The target is the flagellar protein FliL from Alteriqipengyuania halimionae.

Target sequence: MAAYLMGGDHAGSDTDGEHGDTSGEGTDVALVAVEPLLVNLRTNDGQARFLKLRILLAAESPDDVETIETKLPLIIDRYQPFLRELRPEDLAGSAAVYRLKEELILRAADAVGKGVVADVLIQDLIQQ

Starting minibinder sequence: SRLIIKLTFESEEEFRKFREYVLRRLGDLYREAEEEPSEQIEKLIEIYENVLEQLEEYEEEFEEEEEEQ

Every structure and binding outcome here is a computational prediction, and none has been measured in a laboratory.

## Variant 1

Would Phe9Ser, Val51Ile and Glu60Ala be a step backward for this binder?

Result: Yes, predicted binding worsens sharply, and the starting design remains the incumbent. There, the binder's loop residue Phe9 rests against target Gln123, while Val51 in helix 2 grazes target Leu31 and Leu121. Binder Glu60 has no lasting partner. Losing the aromatic ring may be costly, but the variant yields no reliable pose in which to check.

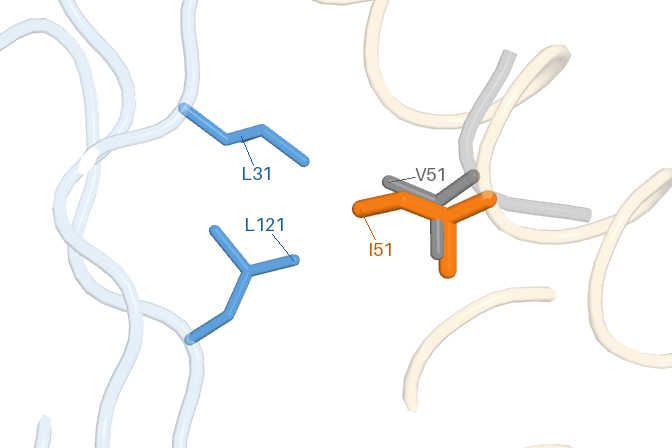
Val51Ile near target Leu31 and Leu121, with the old side chain gray, the new one orange and target residues blue. In every panel, a dashed line is a polar contact in that particular model; the description keeps to bonds found in a majority of the models.

## Variant 2

Is Leu7Arg with Glu60Ser an upgrade over the incumbent?

Result: No, it is a predicted downgrade. The binder's loop residue Leu7 lies against target Leu56, whereas its Glu60 makes no steady contact. The variant cannot be placed with confidence, though putting a charge against a hydrophobic strand residue is a plausible cause.

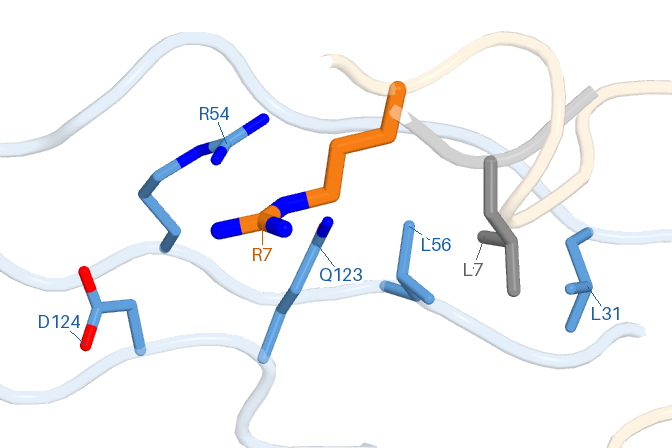
Leu7Arg, overlaid on the earlier pose, near target Leu31, Arg54 and Leu56.

## Variant 3

Would you keep or drop a variant carrying Leu3Gly and Val51Phe?

Result: Drop it; modelled binding suffers badly. The binder's loop residue Leu3 brushes target Val29, Ala30 and Leu31, and Val51 also skims Leu31. No dependable pose emerges. Glycine may loosen the loop, and phenylalanine may be too bulky for valine's place.

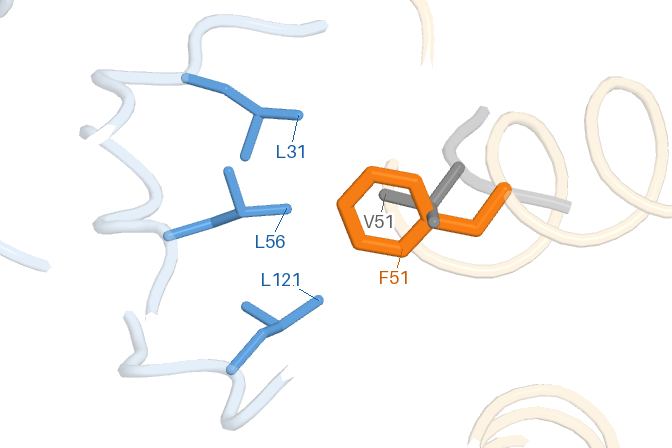
Val51Phe beside target Leu31, Leu56 and Leu121.

## Variant 4

What is the verdict on Ile5Glu, Tyr21Phe and Glu57Lys?

Result: Neutral, by prediction, so the incumbent stays. Binder position 5 loses its light touch on target Leu31 and Ala33, and position 57 remains unengaged. As the pose shifts, the ring at 21 in helix 1 trades target Leu121 for Val97, Tyr98 and Lys101, while binder Asn50 loses its hydrogen bonds to target Thr27. Gains and losses may cancel.

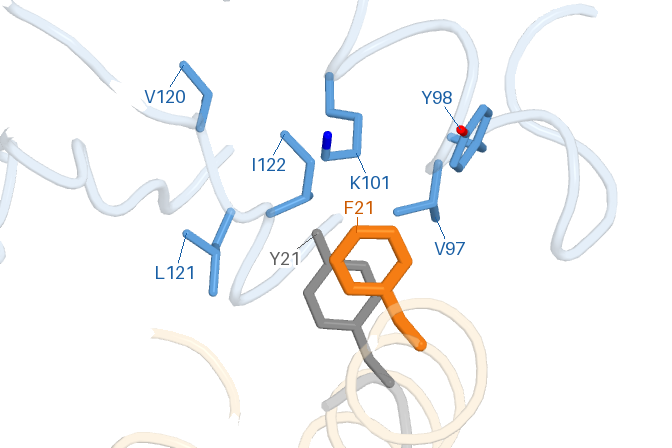
Tyr21Phe among target Val97, Tyr98, Lys101 and Leu121.

## Variant 5

After Lys6Tyr and Glu10Met, does the binder hold the target more or less avidly?

Result: Far less avidly, the prediction suggests, and its placement becomes uncertain. Of these binder loop residues, Lys6 has no regular partner, but Glu10 forms a salt bridge with target Lys52. Uncharged methionine cannot replace that pairing, which may explain the loss.

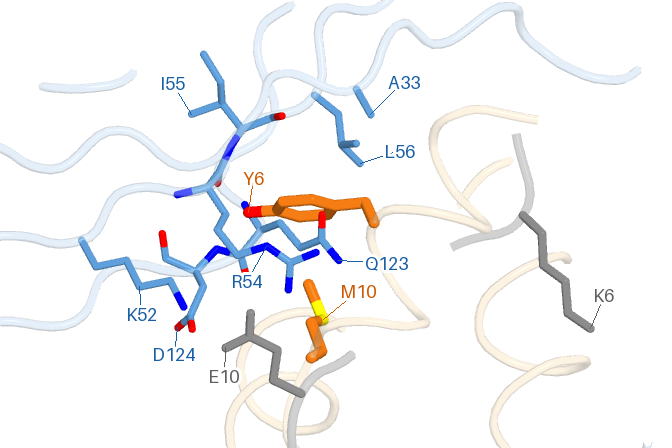
Lys6Tyr and Glu10Met, overlaid on the earlier pose, near target Ala33, Lys52 and Arg54.

## Variant 6

Would Glu36His, Glu46Arg and Asn50Ala set the binder back?

Result: No, they are a large predicted step forward, and all three enter the incumbent. In helix 2, Ala50 gives up asparagine's hydrogen bonds to target Thr27 but still meets target Val29. Arg46 only grazes that valine, and loop residue His36 has no steady contact.

The pose shifts, and the binder's N-terminus engages: Arg2 forms a backbone-to-backbone hydrogen bond with target Val29, while Leu3 and Ile4 settle against target Val29 and Ala30, respectively. A smaller residue at 50 may make room for this, though no mutation is tested alone.

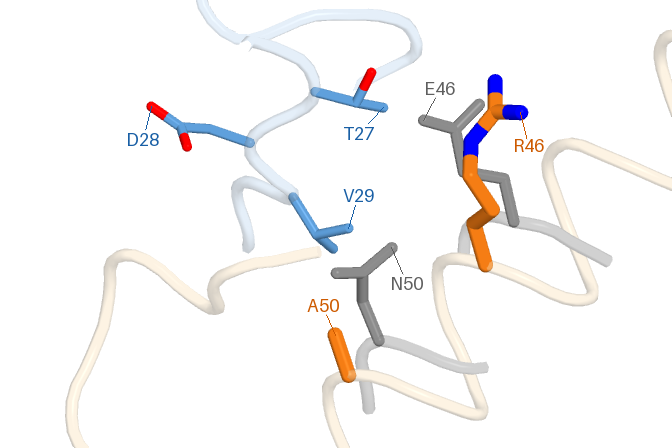
Asn50Ala and Glu46Arg beside target Thr27, Asp28 and Val29.

## Variant 7

Do Glu14Ile, Lys17Asn and Ile47Met upgrade the new incumbent?

Result: No, they are a computed downgrade. Helix 1 loses two salt bridges, from Glu14 to target Arg54 and from Lys17 to target Asp124, plus Glu14's hydrogen bond to target Gln123. In helix 2, Met47 keeps target Ala58 but exchanges Val29 for Leu121. The shifted binder also sheds N-terminal contacts, so several losses may contribute.

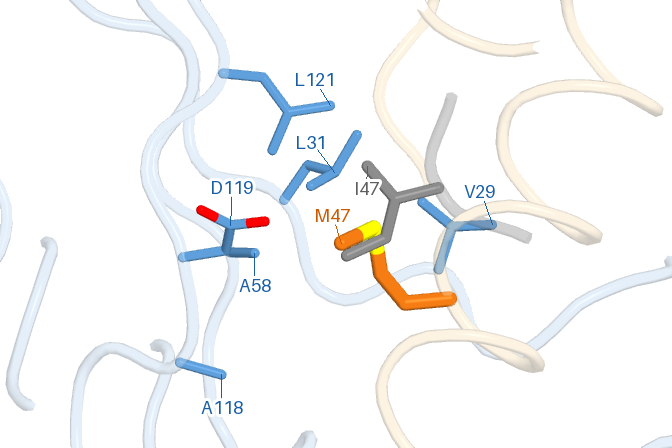
Ile47Met among target Val29, Ala58 and Leu121.

## Variant 8

Should we keep or drop Phe9Asp, Glu10Asp and Tyr21Gln?

Result: Drop them; expected binding falls steeply, with no trustworthy pose. In the incumbent, Phe9 meets target Gln123, Glu10 pairs with target Lys52, and Tyr21 lies against target Val97, Lys101 and Leu121. Removing both rings probably sacrifices packing, and the shorter aspartate may not reach the lysine.

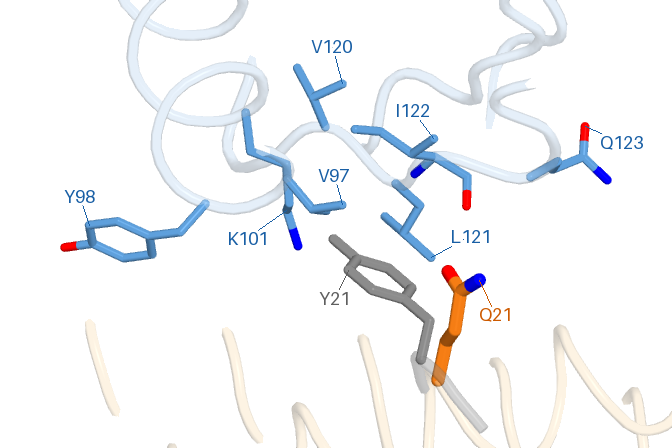
Tyr21Gln near target Val97, Lys101 and Leu121.

## Variant 9

Your verdict on Glu14Asp with Tyr21Phe?

Result: Detrimental to predicted binding. Binder Asp14 loses glutamate's links to target Arg54 and Gln123 yet stays near the like-charged target Asp124, whose salt bridge with binder Lys17 also disappears. Phe21 exchanges target Leu121 for Tyr98. Side-chain reach seems to matter at 14, although the ring change may share the blame.

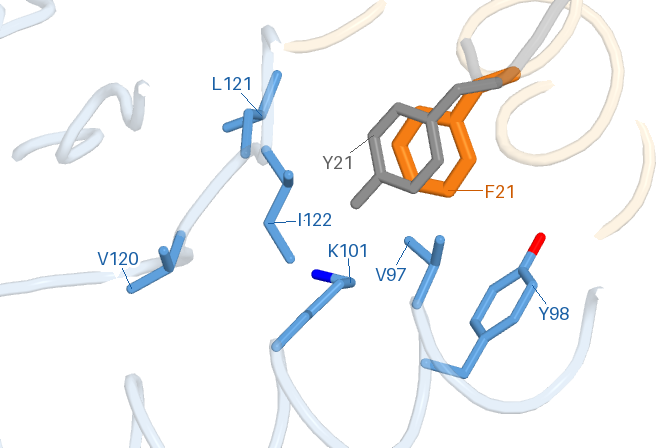
Tyr21Phe beside target Val97, Tyr98, Lys101 and Leu121.

## Variant 10

With Phe9Leu, Phe18Leu and Ile47Leu, is binding more or less avid?

Result: Much less avid, as modelled, and no convincing pose is found. In the incumbent, Phe18 of helix 1 nestles among target Leu56, Leu121, Ile122 and Gln123. Phe9 also touches that glutamine, and Ile47 covers target Val29 and Ala58. All three replacements remain hydrophobic, which suggests that size and shape matter too.

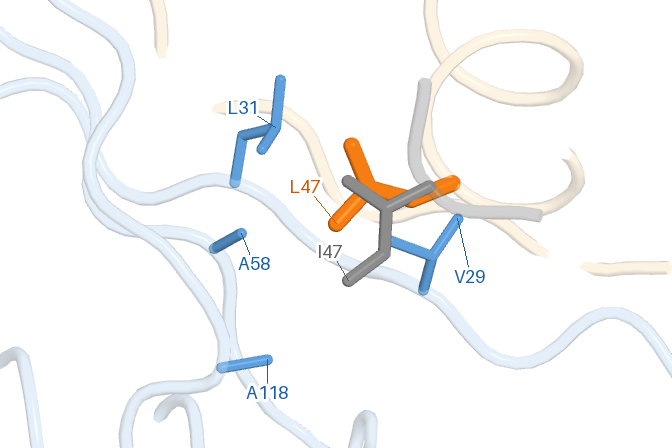
Ile47Leu near target Val29, Leu31 and Ala58.

## Variant 11

Would Ser1Asn, Ile5Phe and Val51Ser be a step backward?

Result: Yes, a large one in predicted binding. The incumbent's Ile5 sits against target Leu31 and Ala33, while Ser1 and Val51 make only glancing contacts. With the pose unresolved, we can only infer that phenylalanine might crowd the loop, or that serine removes hydrophobic support from helix 2.

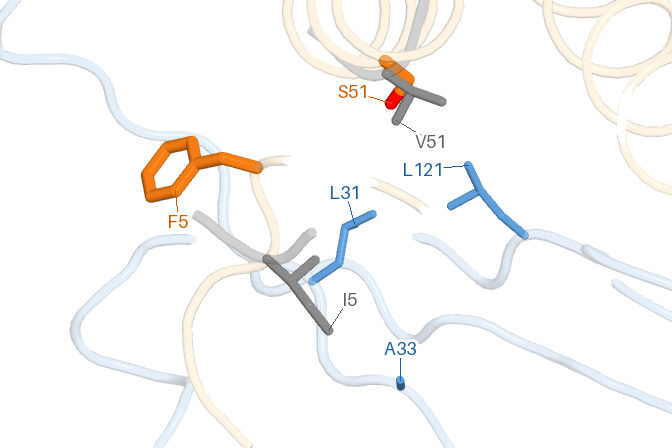
Ile5Phe and Val51Ser, overlaid on the earlier pose, near target Leu31, Ala33 and Leu121.

## Variant 12

Is Arg25Met with Gln40Lys an upgrade over the incumbent?

Result: Yes, it is a predicted upgrade, and both mutations carry forward. Arg25 in helix 1 holds a positive charge near target Lys101, whereas Met25 lies against target Tyr98. Lys40 in helix 2 loses glutamine's hydrogen bond to target Glu60. In the shifted pose, binder Tyr21 hydrogen-bonds to the backbone of target Ile122, and binder Asp28 to target Tyr98. Replacing repulsion with packing is a plausible reason, though the mutations are not separated.

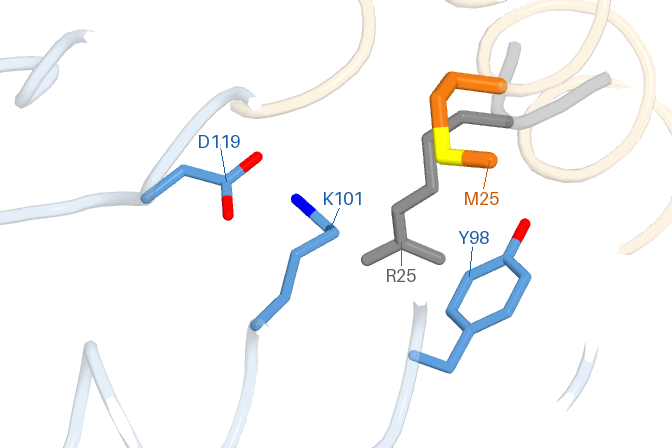
Arg25Met beside target Tyr98 and Lys101.

## Variant 13

Would you keep Phe9Leu with Tyr21Phe, or drop the pair?

Result: Drop it; computed binding suffers. Binder Leu9 still touches target Gln123, and Phe21 retains the ring's packing. Without a hydroxyl, however, it cannot hydrogen-bond to target Lys101 or the backbone of Ile122. New contacts in the shifted pose, including a salt bridge from binder Glu10 to target Arg54, apparently do not compensate.

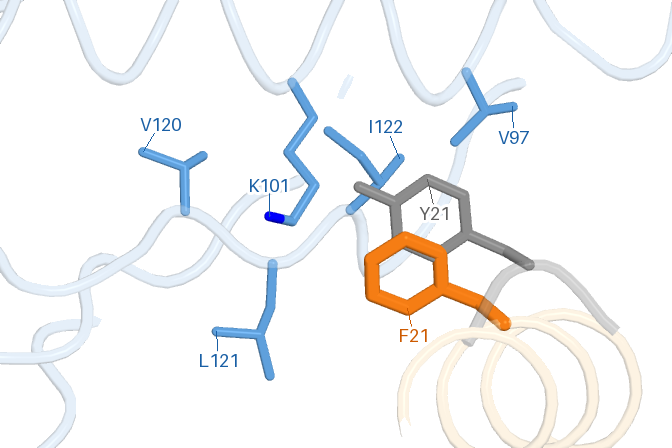
Tyr21Phe near target Val97, Lys101 and Ile122.

## Variant 14

How would you judge Ile5Val, Glu10Gln and Phe18Trp?

Result: Strongly detrimental, by prediction. The pose shifts, with binder Val5 still on target Leu31. Gln10 loses the salt bridge to target Lys52 and the contact with Arg54. Trp18 gains a hydrogen bond to target Gln123 but leaves Ile122. The missing charge, the larger ring or both could be responsible.

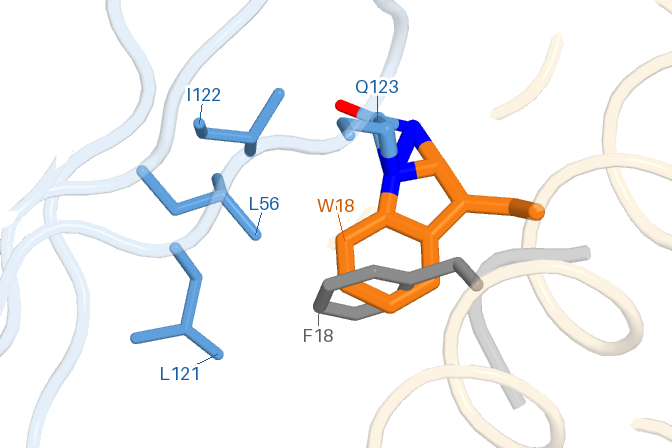
Phe18Trp among target Leu56, Leu121, Ile122 and Gln123.

## Variant 15

After Lys6Thr, Tyr21Phe and Lys43Leu, does the binder bind more or less avidly?

Result: Apparently neither; predicted binding looks unchanged, and the incumbent stays. Binder position 6 remains unengaged, and Phe21 again forfeits tyrosine's hydrogen bonds. In helix 2, Leu43 touches target Glu60 without lysine's salt bridge. As the pose shifts, binder Lys40 takes over that bridge and hydrogen-bonds to the backbone of target Ala118, perhaps offsetting the losses.

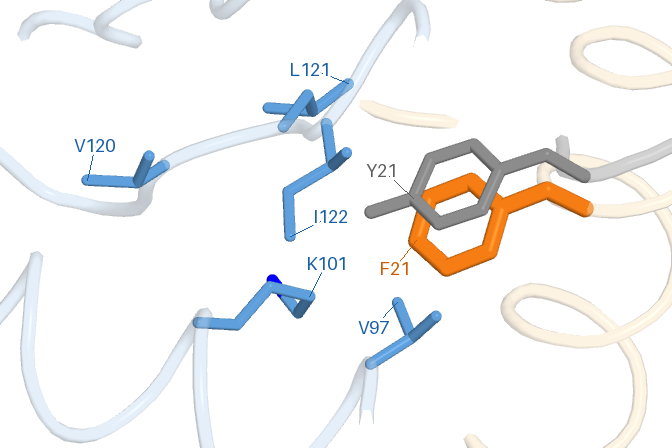
Tyr21Phe alongside target Val97, Lys101, Leu121 and Ile122.

## Variant 16

Would Leu3Met, Met25Trp and Tyr48Val move the design backward?

Result: Yes, modelled binding worsens greatly, and no pose is reliable. The incumbent's Tyr48, in helix 2, hydrogen-bonds to target Lys101 and Asp119 and leans on Leu121. Valine offers neither the hydroxyl nor the reach. The other mutations may also disturb packing, that of Leu3 against target Val29 and Leu31 and that of Met25 against target Tyr98.

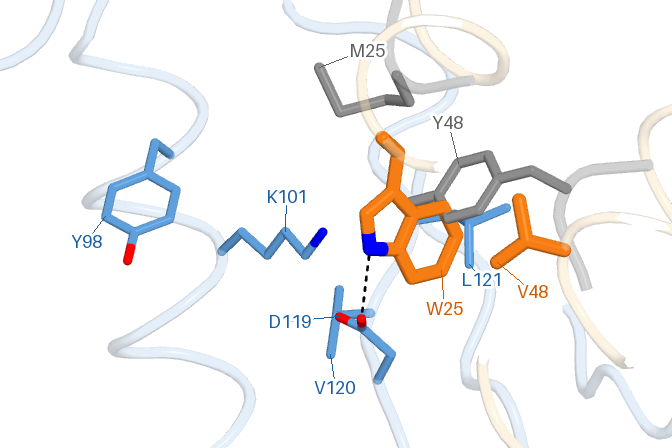
Met25Trp and Tyr48Val near target Tyr98, Lys101 and Asp119.

## Variant 17

Do Glu10Arg and Tyr48Phe amount to an upgrade?

Result: No, they are a severe predicted downgrade. Binder Arg10 reverses the charge facing target Lys52 and Arg54, while Phe48 lacks the hydroxyl that links to target Lys101 and Asp119. Either could hurt, and the variant's placement is too uncertain to tell them apart.

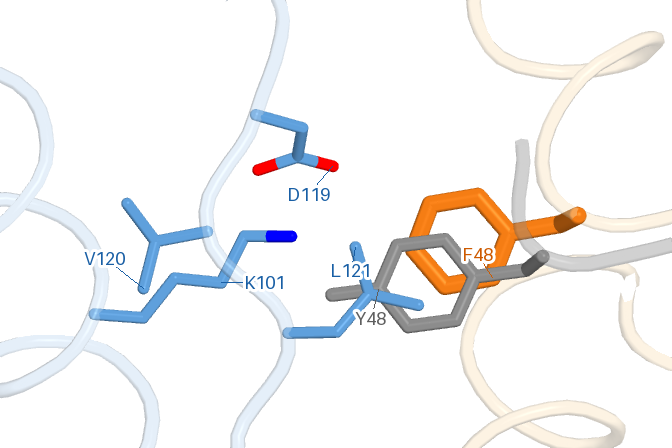
Tyr48Phe beside target Lys101, Asp119 and Leu121.

## Variant 18

Do we keep or drop Glu34Arg, Lys43Leu and Glu68Ser?

Result: Keep them; predicted binding improves. Neither binder position 34 in helix 1 nor 68 in helix 2 contacts the target steadily, before or after. Leu43 stays against target Glu60, and in the shifted pose binder Lys40 supplies the salt bridge and reaches the backbone of target Ala118. This resembles variant 15 with Tyr21's hydrogen bonds intact, although contacts alone do not establish which mutation helps.

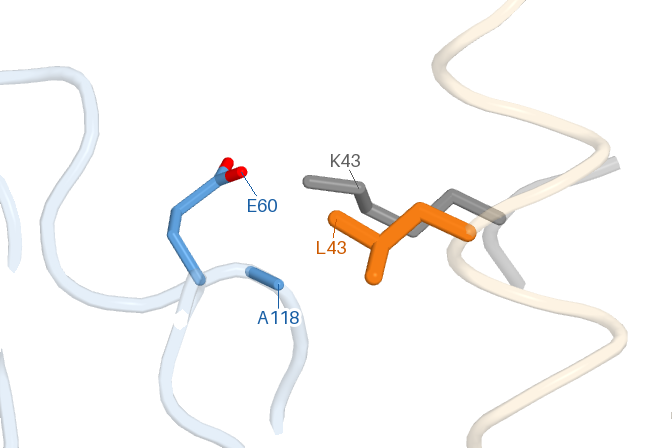
Lys43Leu near target Glu60 and Ala118.

## What does this target want from a binder?

Variant 18 is the best design overall, with far better predicted binding than the start. It carries Arg25Met, Glu34Arg, Glu36His, Gln40Lys, Lys43Leu, Glu46Arg, Asn50Ala and Glu68Ser.

Final sequence: SRLIIKLTFESEEEFRKFREYVLRMLGDLYREAREHPSEKIELLIRIYEAVLEQLEEYEEEFEEEEESQ

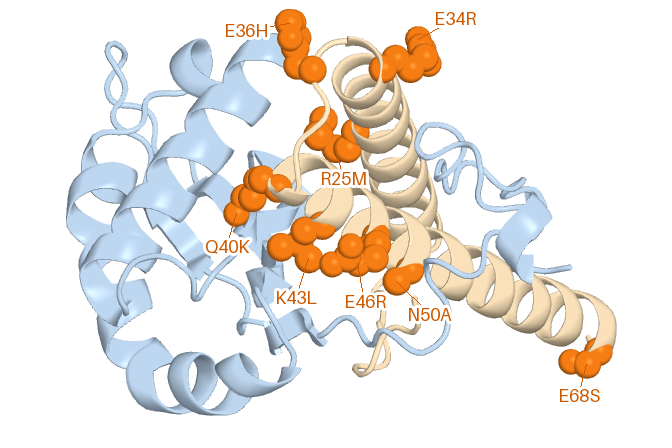
The final complex, with the target pale blue, the binder pale orange and side chains that differ from the start as orange spheres.

Because every variant combines mutations, the preferences of single positions are inferences. The predictions favor closely fitted hydrophobic side chains over the target's strands: binder Leu3, Ile5 and Leu7 along target Val29, Leu31, Ala33 and Leu56, binder Phe18 on target Leu56 and Leu121, and binder Ile47 on target Val29 and Ala58. They also favor keeping the binder's Phe9 and Val51, along with a small residue at 50, which accompanies backbone pairing between the N-terminus and target Val29.

Around that patch, the predictions favor matched polar groups. Binder Glu10 and Glu14 reach target Lys52 and Arg54, while binder Lys17 and Lys40 pair with target Asp124 and Glu60. Tyrosines at binder positions 21 and 48 combine packing with hydrogen bonds to target Lys101, Asp119 and the Ile122 backbone. Uncharged methionine at 25 suits the area beside target Tyr98 and Lys101, and leucine serves at 43 when Lys40 provides the nearby charge.

The predictions argue against putting a charge at binder position 7, shortening or removing the acids at 10 and 14, resizing the side chains at 9, 18 and 51, or stripping the hydroxyl from Tyr48. Phenylalanine at 21 is sometimes tolerated, but no variant carrying it improves predicted binding.